The starting design was a nanobody (VHH) that sat against a largely helical surface of a bacterial helix-turn-helix transcriptional regulator, using all three CDR loops and part of its framework. All complexes described here were modelled, and the binding outcomes are predictions drawn from them, not measurements.

Target sequence: MHHEFDILENFGRRVRELRKEQGYSQETFAAQCGLDRTYVGGIERGERNVSLRNIELIAKTLRITISELMEGIEWGARYD

Starting nanobody: EVQLVESGGGLVQAGGSLRLSCVASGITSSDDPLAWYRQPPGNERDWVATINEDYIGYADSVKGRFTVSRDNAKNTLYLQMNSLEPEDTATYYCWDFLGEIWGQGTLVTVSS

Structure prediction before any mutation:
Amino acid sequence: MHHEFDILENFGRRVRELRKEQGYSQETFAAQCGLDRTYVGGIERGERNVSLRNIELIAKTLRITISELMEGIEWGARYD
Amino acid sequence: EVQLVESGGGLVQAGGSLRLSCVASGITSSDDPLAWYRQPPGNERDWVATINEDYIGYADSVKGRFTVSRDNAKNTLYLQMNSLEPEDTATYYCWDFLGEIWGQGTLVTVSS
């Protein structure tokens, strides 16, 4: 495995995938979350260490649990 | 039960200022995410500003003119609106994201 794990990048990718699956543009998703568009863009690019409270807003907008939102996000991509 | 009550709306001249208040009553967490939205006449509700712990965000159309703040001891959300223009005319609503509760709204009319 050559990919370097970064939780911010993996979380951002997960958010972008779920947003697109639900048909949101980045702008409409941000407004629905009550977050500014630049902040959401930064999240999706892995540039922001998002607070748990803002993660909660994101999960609620996507109509999933926080556990479901974090699904597949693995720390460090480590093998046994 | 949580209720949100907005106040502070009124008629103001273009270029003027207003400060809106939203008082949360009932049993609430003081760190619930709260927001201001507005509905111009004949239009949909638009997001204006959010405060959620350390996060504060604004719609592009109001950045630099509006400031959201919160007094947790009073369970009150504020919106300071400066340099008002006729395009800011709307009913302003407070929104509790987790409770999914709107206030009744307070009308702001900005005269030219």

Residues are numbered sequentially along each chain, not by an antibody scheme. In CDR2, Y55 lay against target L35, Y39 and N54 and hydrogen-bonded to D36. Binder T50 bonded to the backbone of target G34, and binder N52 to target N54 and the R53 backbone. Framework W47 covered target A31 and G34 to D36, while binder P33 and F97 met target L57. Salt bridges joined binder D31 and E53 to target R53, and binder E100 to target K60. Each variant was made from, and compared with, the best design so far, called the reference.

N52K/L98I scored about level with the starting design, which remained the reference. The pose shifted: binder K52 gave up the asparagine's hydrogen bonds to rest on target G34 and L57, and I98 in CDR3 traded contact with target E56 for a backbone hydrogen bond to K60. New contacts with target Q32 may have offset the losses.

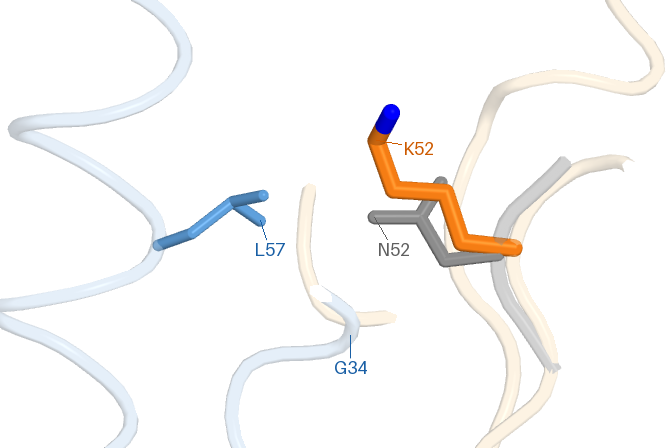
N52K near target G34 and L57, with the old binder laid onto the new pose, the old side chain gray, the new one orange and target residues blue. Each close-up shows one of several predicted models, with close polar atoms joined by dashes; the description keeps to bonds found in a majority of the models.

With N52Y/E100Q, predicted affinity was lower. The mutations put a bulky ring in place of the small amide beside target R53 and N54, and removed the charge that paired with target K60. Either could have hurt, but the pose was too uncertain to show new contacts.

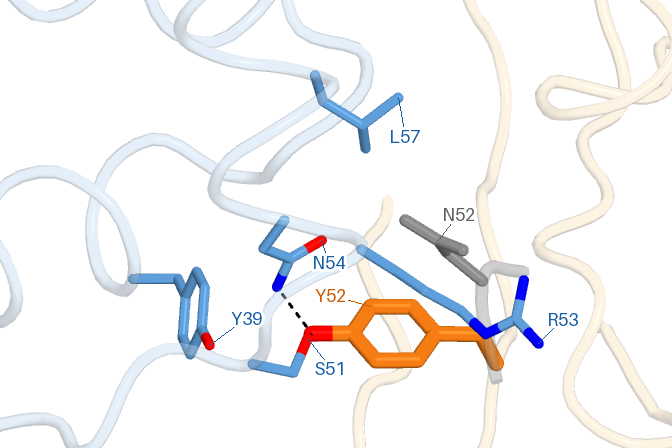
N52Y among target Y39, S51, R53, N54 and L57.

Y55N/L98Y came out behind in the prediction and had no reliable pose. Asparagine probably could not span target L35, Y39 and N54 as the tyrosine had, although the larger residue at binder position 98, which had touched target E56, may also have mattered.

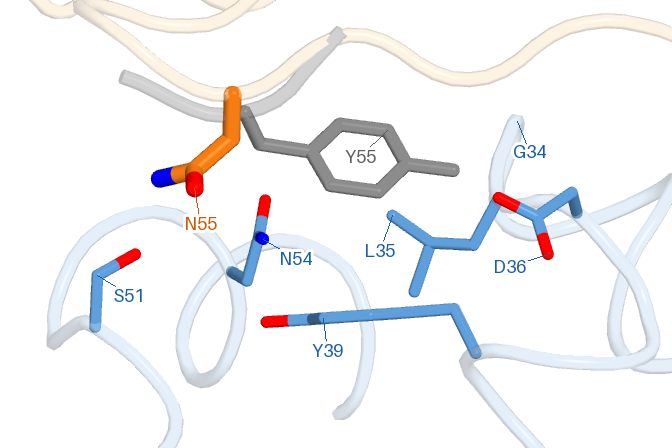
Y55N laid onto the earlier pose, near target L35, D36, Y39 and N54.

N52V/Y55L weakened the modelled interaction. Both CDR2 side chains had made hydrogen bonds, to target N54 and D36 respectively, which hydrocarbon side chains cannot do. The binder could not be placed with confidence, but the result suggested that hydrophobicity alone did not suit this partly polar patch.

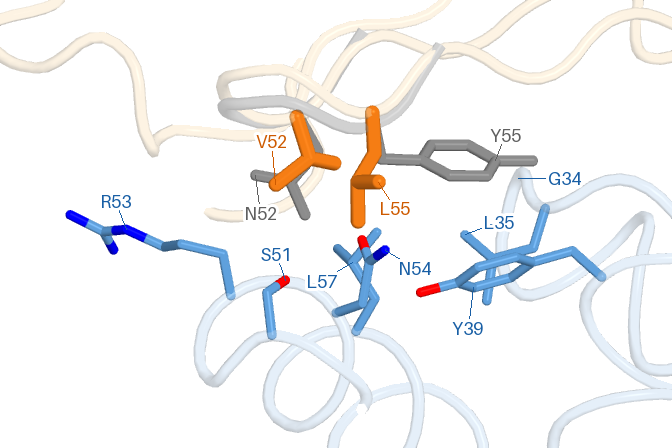
N52V/Y55L laid onto the earlier pose, near target L35, Y39, R53 and N54.

P33T/E53S scored above the starting design and became the reference. In CDR1, T33 kept the proline's contact with target L57, while S53 in CDR2 lost the salt bridge to target R53 and only grazed it. Binder D31 gained a backbone hydrogen bond to that arginine, and binder D54 settled against target S51. Replacing a rigid proline and a long glutamate may have let the loops seat better.

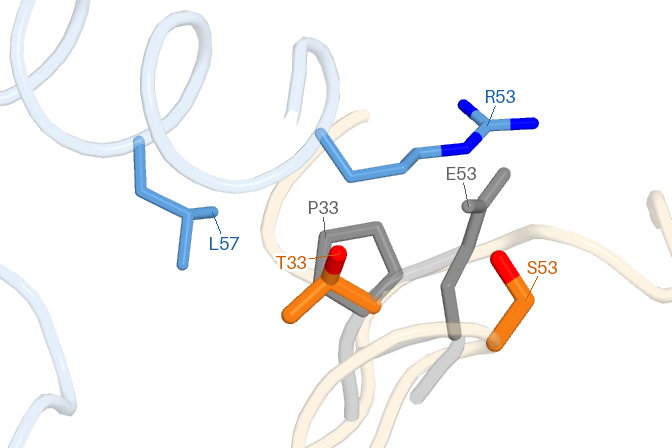
P33T/E53S beside target R53 and L57.

Predicted affinity was far lower for T50Y/D54F, and no dependable pose emerged. Binder T50 had bonded to the backbone of target G34, and binder D54 had rested on target S51. Aromatic rings plausibly needed more room than these short polar residues had occupied.

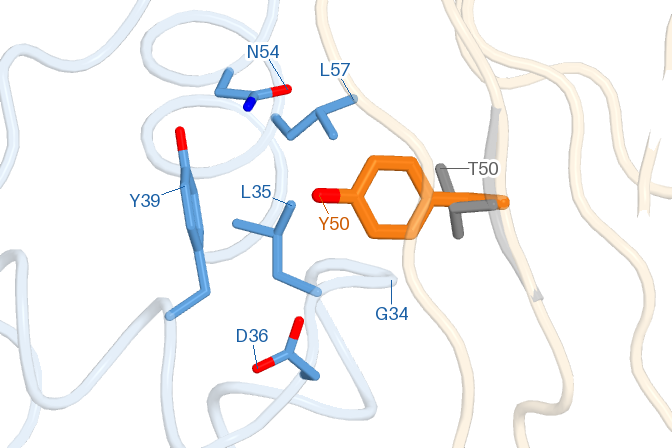
T50Y laid onto the earlier pose, near target G34, L35 and D36.

Y55G/F97V fell far behind in the prediction. Glycine removed the whole side chain that had engaged target L35, D36, Y39 and N54, and valine replaced the CDR3 ring on target C33 and L57. The new arrangement was uncertain, but losing two aromatic surfaces was a likely cause.

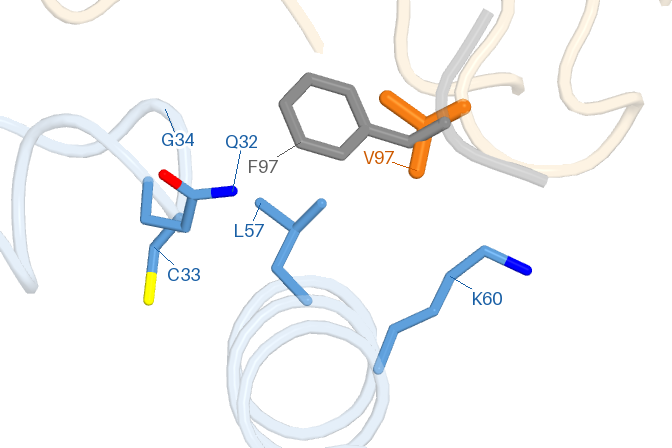
F97V near target C33, G34, L57 and K60.

F97W/L98G strengthened the modelled interaction, and both mutations were carried forward. Binder W97 still covered target C33 and L57 but also reached K60, adding a backbone hydrogen bond to it. Binder G98 gave up the leucine's contact with target E56, and framework Y37 lost its bond to target A31. The larger ring may have filled this surface better, with the flexible glycine helping the loop adjust.

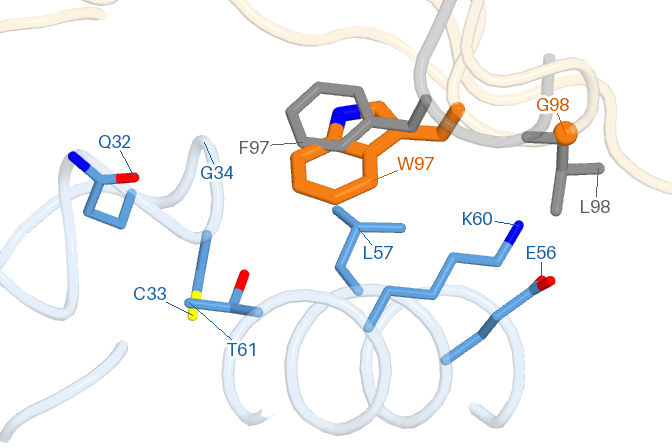
F97W/L98G with target C33, E56, L57 and K60.

T33I/S53D scored far below the new reference and lacked a trustworthy pose. Binder T33 had touched target L57, and binder S53 by now hydrogen-bonded to target R53. Isoleucine beside a leucine and aspartate beside an arginine look complementary, so the penalty may have come from size or geometry.

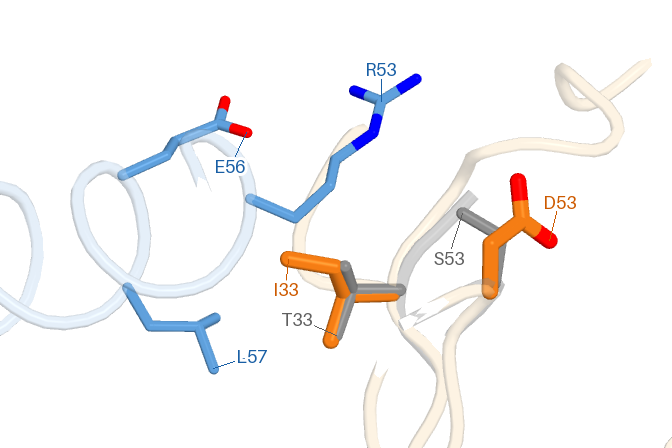
T33I/S53D near target R53, E56 and L57.

D32S/D54E left predicted affinity essentially unchanged, so the reference stayed. Both binder aspartates had formed salt bridges with target R53. Afterwards binder S32 only brushed it, E54 kept just the contact with target S51, and binder S53 lost its hydrogen bond. The contacts did not explain why these losses cost so little.

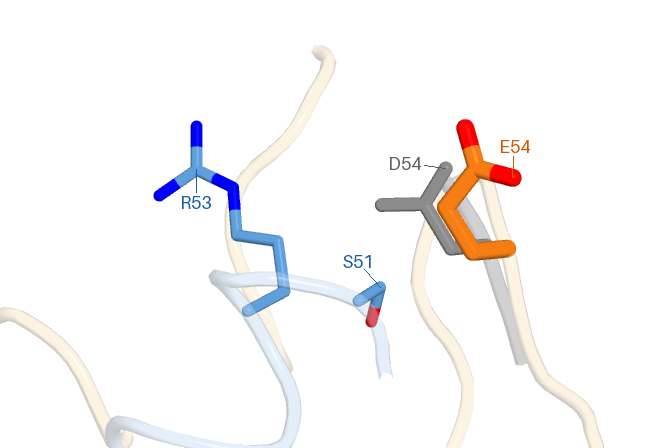
D54E beside target S51 and R53.

D31I/D32S was superior by the score and became the reference. Binder D31 had by then hardly touched target R53, and I31 made no consistent contact, while binder S32 lay against the arginine in place of a salt bridge. These contacts offered no clear reason for the gain, though removing two adjacent negative charges may have favored the bound shape of CDR1.

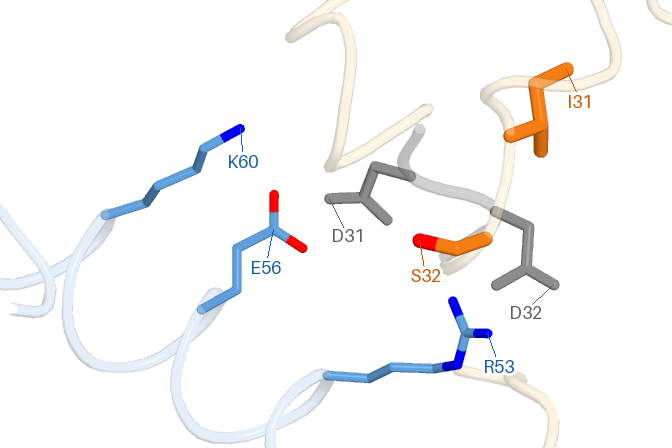
D31I/D32S near target R53, E56 and K60.

S53E/W97F, which restored two starting residues, lowered predicted affinity. Binder E53 regained its salt bridge to target R53, but binder D54 lost its own, as though the acids competed for one partner. Binder F97 kept target L57 and the backbone bond to K60, yet lost the tryptophan's packing against C33 and K60. Binder E100 also stopped packing against that lysine.

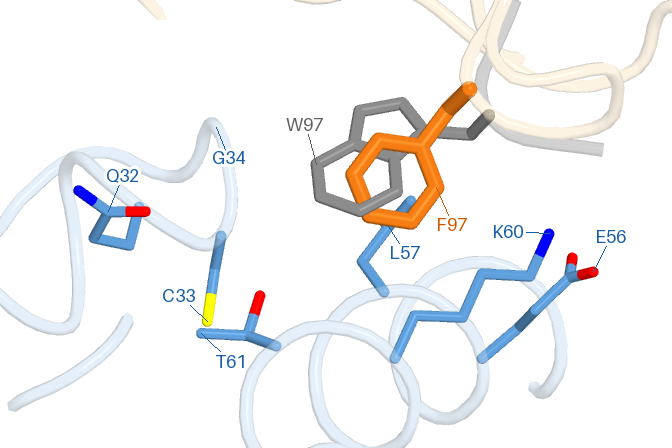
W97F among target C33, L57, K60 and T61.

S32A/S53N made no real difference to the prediction and was not kept. The two binder serines had packed against and hydrogen-bonded to target R53, respectively, whereas their replacements scarcely reached it. Neither contact therefore seemed essential.

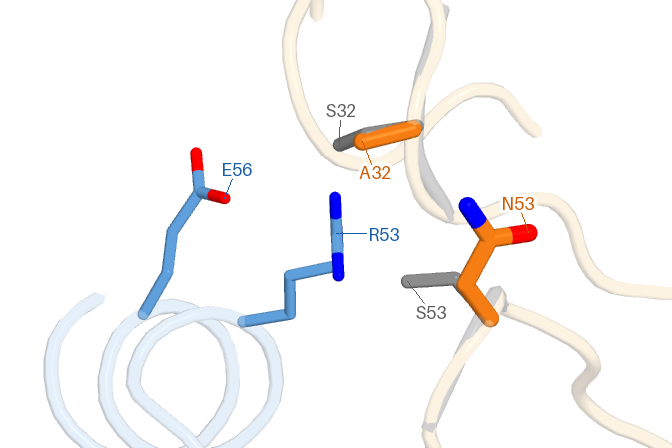
S32A/S53N beside target R53 and E56.

The modelled interaction became much weaker with T33D/E100Y. Binder D33 exchanged packing on target L57 for a negative charge close to target E56, and binder Y100 still touched target K60 but could not form the salt bridge. Bonds from binder S53, D54 and G98 also disappeared. Added repulsion and lost attraction probably outweighed new contacts with target A31 and Q32.

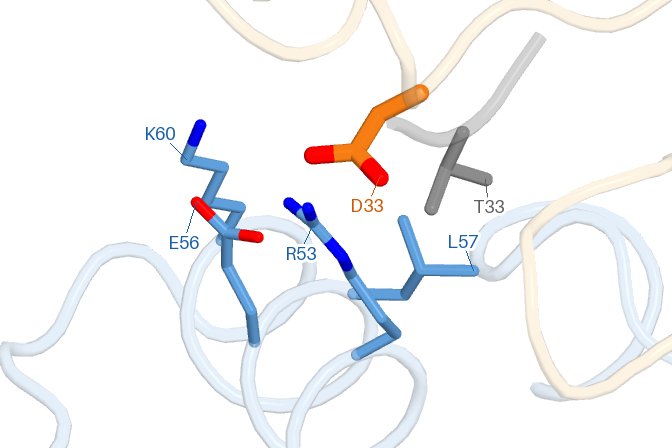
T33D near target R53, E56, L57 and K60.

S53N/Y55R was far inferior by the score, with no well-defined pose. Since S53N had been tolerated alongside S32A, Y55R was the likelier cause. Arginine might in principle pair with target D36, but a flexible, charged chain is a poor substitute for a ring lying against target L35 and Y39.

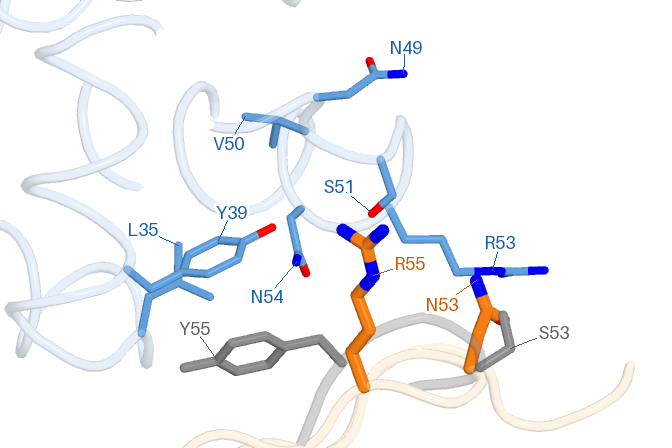
S53N/Y55R laid onto the earlier pose, near target L35, Y39, R53 and N54.

T33I/N52K came out far behind in the prediction, and its contacts could not be assigned. It changed the binder threonine on target L57 and the asparagine bonded to target N54. Both variants containing T33I fared very poorly, whereas N52K had been tolerated in an earlier background. This cast suspicion on the isoleucine, although it was never tested alone.

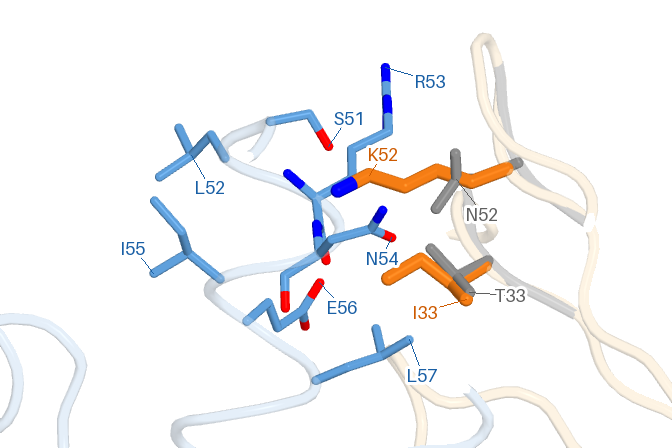
T33I/N52K laid onto the earlier pose, near target R53, N54, E56 and L57.

The best design overall combined P33T/E53S, F97W/L98G and D31I/D32S. It scored far above the starting nanobody, and its interface was predicted with confidence.

Final nanobody: EVQLVESGGGLVQAGGSLRLSCVASGITSSISTLAWYRQPPGNERDWVATINSDYIGYADSVKGRFTVSRDNAKNTLYLQMNSLEPEDTATYYCWDWGGEIWGQGTLVTVSS

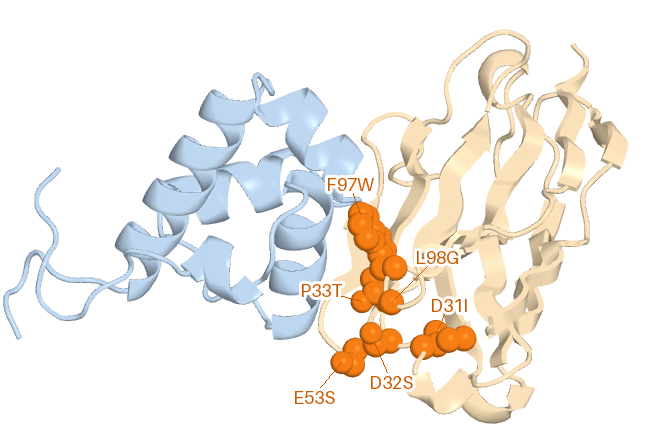
The whole final complex, with the target pale blue, the binder pale orange and side chains that differ from the start as orange spheres.

Taken together, the predictions favored a binder built on three aromatic residues: Y55 against target L35, Y39 and N54 with hydrogen bonds to D36, W97 across target C33, L57 and K60, and framework W47, never varied, over target A31 and G34 to D36. Around them, they favored compact polar side chains, with binder T33 on target L57, T50 bonded to target G34 and N52 bonded to target N54. Target K60 was met by the binder's E100 and G98 backbone. Target R53 appeared to need no crowd of acids, as binder D54 with small neutral residues at 32 and 53 sufficed.

Because mutations came in pairs, these individual preferences remain inferences. The predictions disfavored variants that replaced binder Y55, shrank the ring at 97, put aromatic bulk at 50 and 54, removed the charge at 100, or placed isoleucine or aspartate at 33, beside target E56 and L57.